The target is a ferredoxin from Pseudomonadota, possibly a single domain of it: MYVILTTKPDEFHTVMEDGVTSVESYDYIFYGRKRANFTIAQIDGAERITIVEDTPPNIVNKVPSKLFESFGTLEEARAELDTLTHYGSMDIELRLV

The starting binder is a nanobody (VHH): EVQLVESGGGLVQPGGSLRLSCAASGFEGKSPTQHWVRQAPGKGLEWIGRIDDTGKADYAPSLKSLVTISRDNSKNTLYLQMNSLRAEDTATYYCVRFEYDDGGLMEFHWGQGTTVTVSS

Predicted starting complex, target first:
Amino acid sequence: MYVILTTKPDEFHTVMEDGVTSVESYDYIFYGRKRANFTIAQIDGAERITIVEDTPPNIVNKVPSKLFESFGTLEEARAELDTLTHYGSMDIELRLV
Amino acid sequence: EVQLVESGGGLVQPGGSLRLSCAASGFEGKSPTQHWVRQAPGKGLEWIGRIDDTGKADYAPSLKSLVTISRDNSKNTLYLQMNSLRAEDTATYYCVRFEYDDGGLMEFHWGQGTTVTVSS
């Protein structure tokens, strides 16, 4: 099963722990500025996903993986990411990293 | 403004039953899929189940025979029915909604939680 994980600079990041494998990562560029990173990850037995807040007191959240929308194929995850990030005619770029 | 408020927690004897409620507001035009999650003292978060806007529910396999999730759309309220309660069901219970915001970013909405204590 595939999920889309987000890191937002200076706010939070998602940690790739055991059972979570990064497959593809994209920088989300909005009007020339990086707003986020989206990582399509494969969940293989991980019951929780770790999200770390990047502002004090730097809280670590271990969130059930079942809360995330999941996709059966990598192609489905790519299509959803494209849908989520292409909002009309805005100047948006997903840059493969 | 999105708000989720759980209620119905309390002390219950082993073998007993309890129904928790989650009142939701501020979700206009958003997906109504909602989850129940619990956290036992000193433990990590555990997913219980979810229900979508059509009323279709999905549960953690280990809890499937013990819990039922339902909703009342006229009251914008989610319910968790728990039966045959055991000491290990002692936890704080949360209703949770996950969605991507307008920019595609992950957004979690949590209630404050309601505490269930199962003790003889």

Residues are numbered sequentially along each chain, not by an antibody scheme. At the outset, the binder's framework and CDR residues gather around target P64, K66, L67 and F68, while its CDR3 loop also reaches the target's strands at T6, K8 and F38 and a helix at L84. All structures and binding effects described here come from a prediction model, not from experiments. Each mutant is built on and compared with the working design, the best one so far.

## Mutant 1

Problem: Binder L105, in CDR3, rests against target T6, K8 and F38. What does L105I do?

Solution: The calculation favors it, and it joins the working design. Isoleucine keeps target T6 and F38 and trades K8 for F12, while neighboring binder M106 gains a backbone hydrogen bond to T6. Branching nearer the backbone may suit an extended loop lying along these strands.

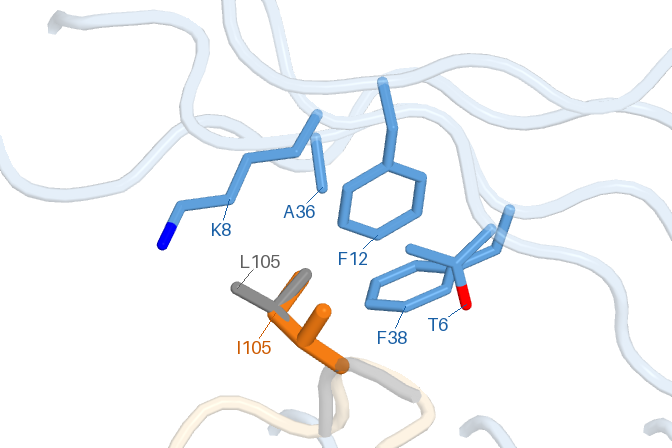
L105I, with the old side chain in gray, the new one in orange, and target T6, K8, F12, A36 and F38 in blue. The close-ups each come from a single predicted structure, whose polar contacts are dashed; the text counts only contacts that most of the models share.

## Mutant 2

Problem: In CDR3, F98 contacts target L67, F68 and E69, and D102 grazes target L84. How do F98W and D102L fare together?

Solution: The pair is predicted to bind far more weakly and is dropped. W98 hydrogen-bonds to the target's L67 backbone and touches F68, while L102 finds no steady partner. Binder V37 loses target P64. The larger ring may shift the interface, but neither edit can be blamed individually.

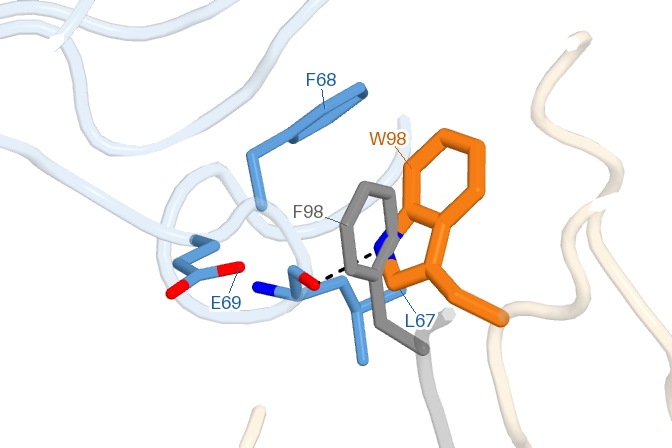
F98W beside target L67, F68 and E69.

## Mutant 3

Problem: E107 in CDR3 has no lasting contact with the target. Does reversing its charge with E107R matter?

Solution: Yes, the mutant outperforms in silico, and the edit is kept. Arginine forms a salt bridge with target E11, though it also sits near the target's positive K8. The attraction apparently outweighs the repulsion.

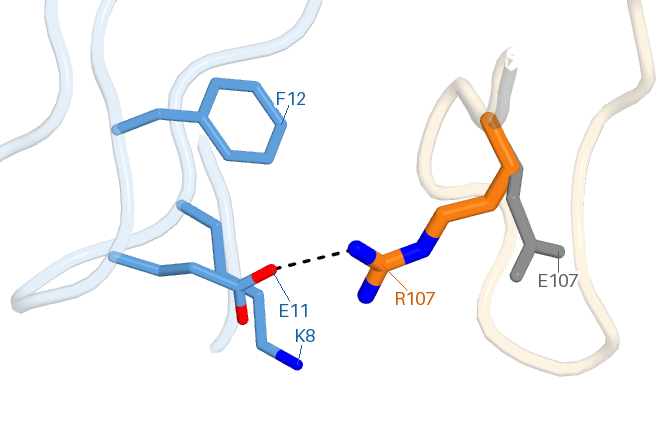
E107R with target K8, E11 and F12.

## Mutant 4

Problem: M106 in CDR3 nestles among target L5, T6, F12, I51 and F68, with a backbone hydrogen bond to T6. What follows from M106L?

Solution: A much weaker binder is expected, so methionine stays. Leucine only brushes target T6. In this arrangement of the loop, a shorter, branched side chain probably cannot fit where flexible methionine does.

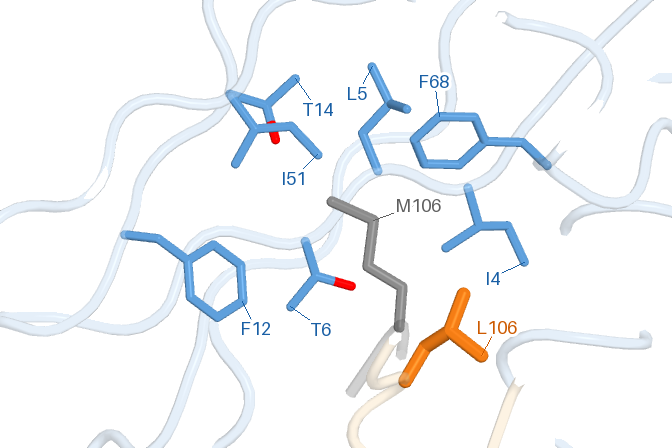
M106L among target L5, T6, F12, I51 and F68.

## Mutant 5

Problem: The ring of binder F98 lies against target L67, F68 and E69. How does the smaller, polar replacement F98T compare?

Solution: It is about level by the score and is not adopted. Threonine retains only target L67, but binder Y100 gains a hydrogen bond to target E69. That bond may offset the lost packing, or the ring may contribute little.

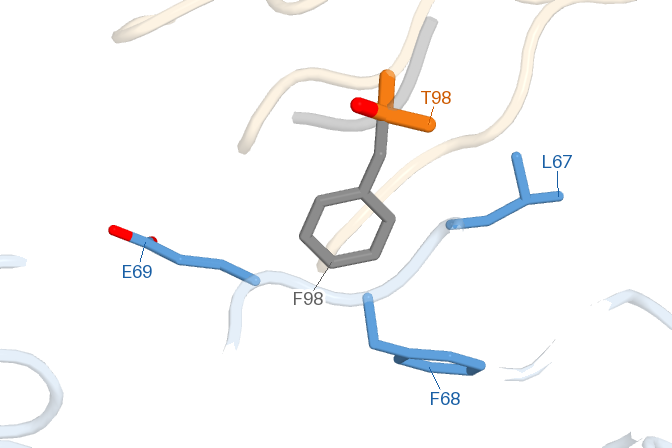
F98T next to target L67, F68 and E69.

## Mutant 6

Problem: Y100 in CDR3 touches target I4, E69 and L84. What is the effect of Y100R?

Solution: The calculation strongly disfavors it, and tyrosine remains. Arginine lies against target L84 and Y87 without pairing with E69, and binder I105 loses target T6. The aromatic ring likely helps seat CDR3 in a way that a flexible, charged chain does not.

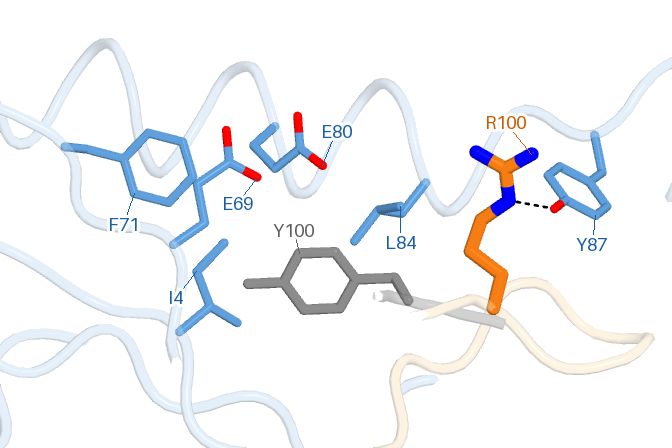
Y100R with target I4, E69, L84 and Y87.

## Mutant 7

Problem: G29 in CDR1 makes no steady target contact. What happens with G29I?

Solution: Predicted binding is essentially unchanged, and the working design stands. Isoleucine also finds no partner, so its added hydrophobic surface is presumably too distant to count.

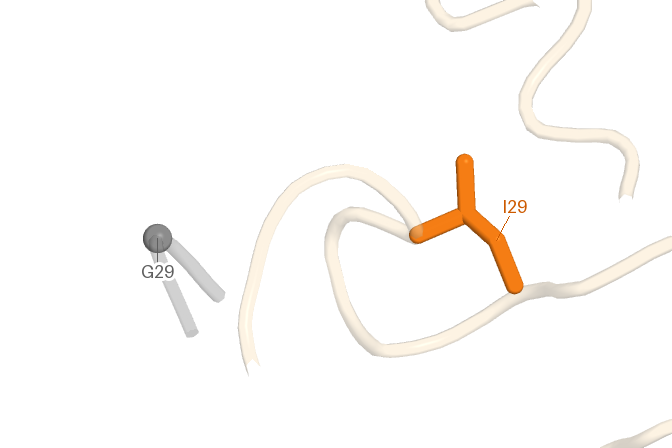
G29I, with the old binder overlaid on the new pose and no target residue near enough to draw.

## Mutant 8

Problem: Q34, also in CDR1, has no regular partner on the target. Does Q34M make a difference?

Solution: The two designs perform about equally in silico, so glutamine stays. Methionine does not engage the target either. Binder R50 loses its hydrogen bond to the target's K66 backbone, at no evident cost.

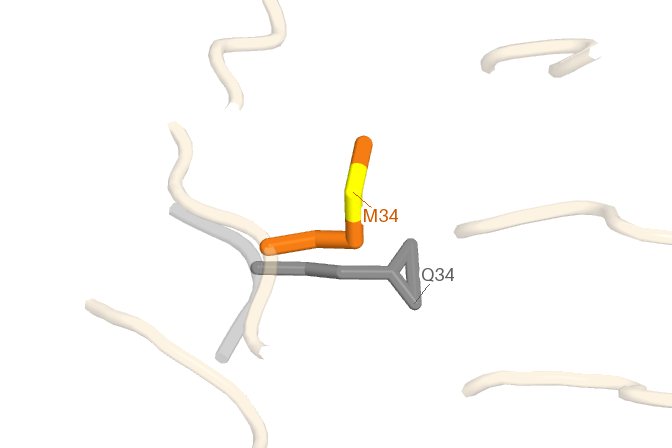
Q34M, with no target residue close enough to show.

## Mutant 9

Problem: Binder F98 contacts target L67, F68 and E69, while G103, further along CDR3, skims target Y28 and F38. What comes of combining F98T and G103I?

Solution: This mutant is predicted to bind more tightly, and both edits carry forward. I103 settles against target Y28, T98 just grazes target L67, and binder Y100 again hydrogen-bonds to target E69. Since F98T alone is neutral on the same background, the gain likely stems from G103I, which lays a hydrophobic side chain against an aromatic ring.

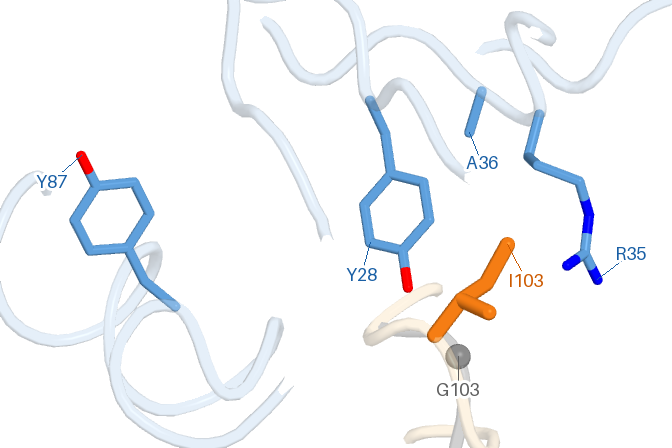
G103I near target Y28, R35, A36 and Y87.

## Mutant 10

Problem: G104 in CDR3 lightly touches target F38 and L84. How does G104D fare?

Solution: It underperforms by a wide margin in silico and is discarded. Aspartate presses against target L84, and binder D101 gains a salt bridge with target K8, but binder Y100 loses its hydrogen bond to target E69. Adding a side chain may distort the loop, and a charge is probably costly beside hydrophobic residues.

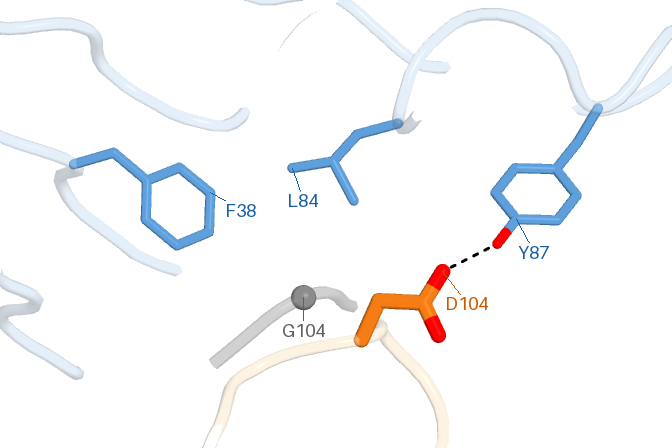
G104D with target F38, L84 and Y87.

## Mutant 11

Problem: Binder I103 leans on target Y28. What does the aromatic replacement I103F do?

Solution: The mutant is inferior by the score, so isoleucine is retained. Phenylalanine still meets target Y28, but binder M106 loses target F68. The bulkier ring may displace the loop while gaining no new partner.

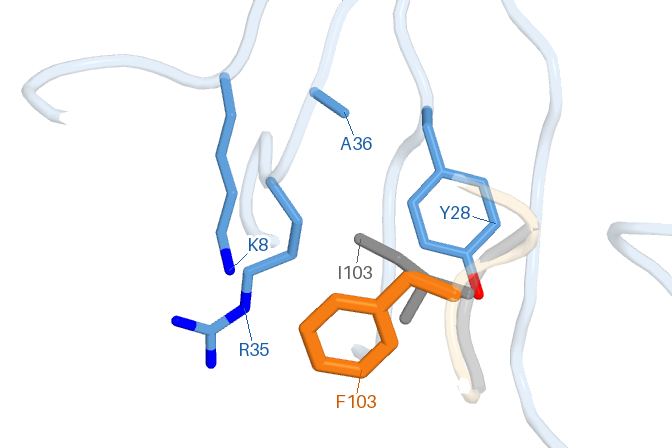
I103F beside target K8, Y28, R35 and A36.

## Mutant 12

Problem: F108 in CDR3 sits against target L67 and F68. How does F108L compare?

Solution: Weaker binding is predicted, and the edit is set aside. Leucine touches target V63 and L67 but not F68, and the hydrogen bond from binder Y100 to target E69 disappears. A broad aromatic ring seems to fill this hydrophobic patch better.

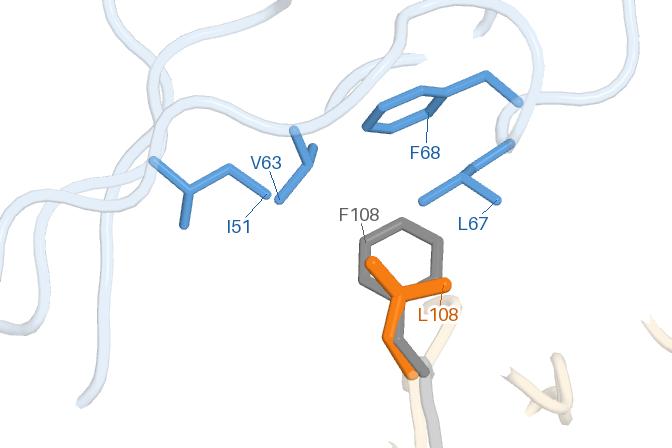
F108L among target I51, V63, L67 and F68.

## Mutant 13

Problem: Binder Y100 now hydrogen-bonds to target E69 and contacts L84. What does Y100R do in this setting?

Solution: It is disfavored by the calculation and is not kept. Arginine forms salt bridges with target E69 and E80 but gives up L84, and binder M106 loses target F68. Charge pairing apparently cannot replace tyrosine's combination of ring and hydroxyl.

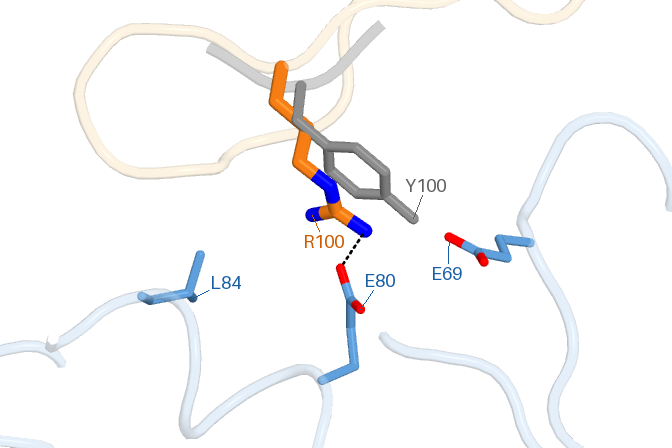
Y100R with target E69, E80 and L84.

## Mutant 14

Problem: In the current working design, M106 contacts target F68. What is the result of M106L here?

Solution: The mutant is expected to be a stronger binder and becomes the working design. Leucine keeps target F68, and binder F108 gains target V63. Unlike in mutant 4, methionine no longer has its broad contacts around target T6 to lose, so a less flexible hydrophobic side chain may serve better. The same edit can reverse its effect once its surroundings change.

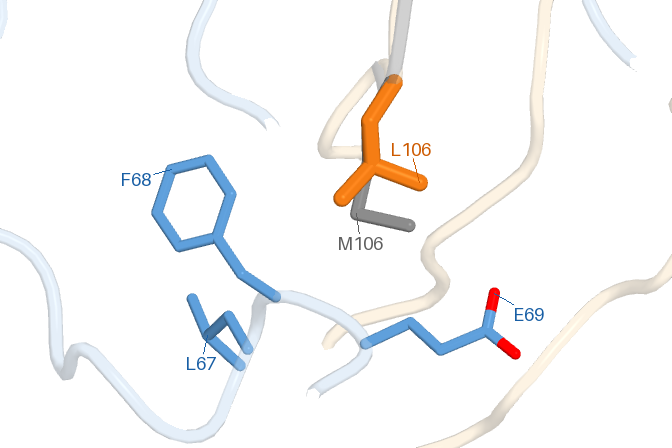
M106L next to target L67, F68 and E69.

## Mutant 15

Problem: K30 in CDR1 touches target Y87, while D102 in CDR3 has no steady partner. How do K30S and D102E perform together?

Solution: The calculation has no clear preference, and neither edit is taken up. Neither new residue holds a target contact, and binder F108 loses target I51 and V63. The contacts do not explain why these losses cost so little.

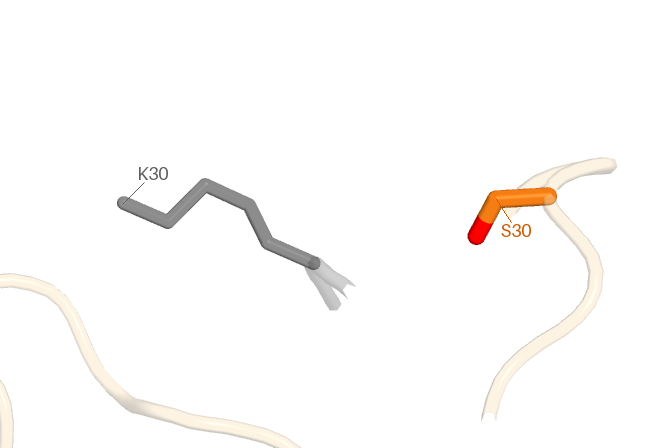
K30S, with the old binder superimposed on the new pose and no target residue within drawing range.

## Mutant 16

Problem: Binder R107 pairs with target E11 while lying near the like charge of target K8. What follows from R107S?

Solution: The mutant underperforms in silico, so arginine stays. Serine makes no lasting contact, and binder F108 loses target V63. As mutant 3 also suggests, the salt bridge seems worth the nearby repulsion.

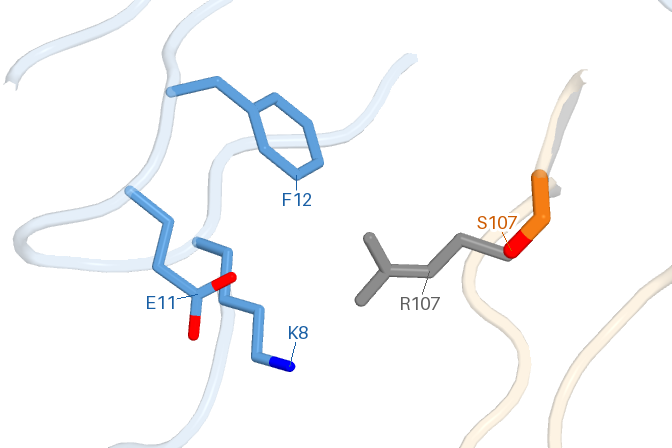
R107S with target K8, E11 and F12.

## Mutant 17

Problem: Binder G104 makes only glancing contact with target F38 and L84. What does G104Y do?

Solution: It is predicted to bind more weakly, and glycine remains. Tyrosine reaches target F30, Y87 and M90, but binder I105 loses target T6 and F12, and binder Y100 loses its hydrogen bond to target E69. Aspartate breaks that bond too, which suggests that the loop's shape depends on glycine.

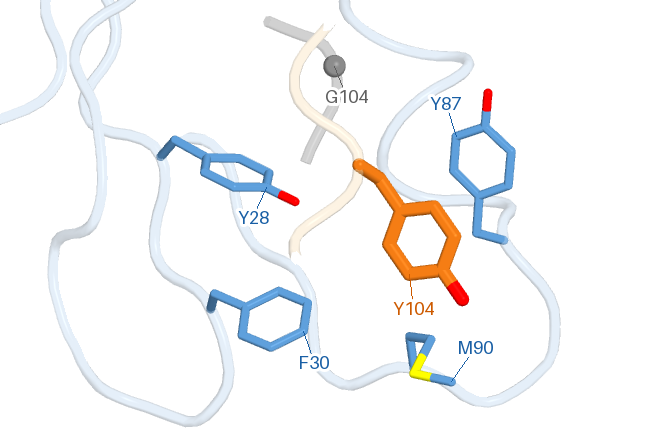
G104Y near target Y28, F30, Y87 and M90, with the old binder overlaid on the new pose.

## What the target wants

The best design overall carries F98T, G103I, L105I, M106L and E107R: EVQLVESGGGLVQPGGSLRLSCAASGFEGKSPTQHWVRQAPGKGLEWIGRIDDTGKADYAPSLKSLVTISRDNSKNTLYLQMNSLRAEDTATYYCVRTEYDDIGILRFHWGQGTTVTVSS

It is far superior to the starting nanobody by the score, and its interface is predicted with confidence.

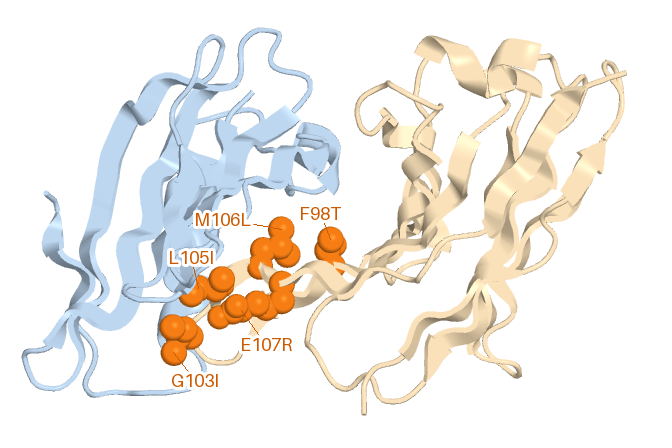
The final complex, with the target in pale blue, the binder in pale orange and the side chains that differ from the start as orange spheres.

The predictions favor a binder that covers the target's hydrophobic patch at V63, P64, L67 and F68. Binder H35, V37, L45, W47, V96 and W110 contribute to that cover, though no edit tests them. At binder position 108, aromatic phenylalanine is preferred to leucine.

Elsewhere in CDR3, the calculations favor tyrosine at 100 for target E69 and L84, isoleucine at 103 for target Y28, isoleucine at 105 for the target's strands around T6, F12 and F38, and arginine at 107 for target E11. Position 98 tolerates a small threonine. Leucine at 106 is favored with T98 and I103 in place, but strongly disfavored without them.

The predictions argue against replacing binder G104 with a charged or bulky residue, enlarging 103 to phenylalanine, putting arginine at 100, shortening 107 to serine, or combining F98W with D102L. The CDR1 edits tried offer no computed gain, and new contacts seem to be of little value when they unseat the rest of CDR3.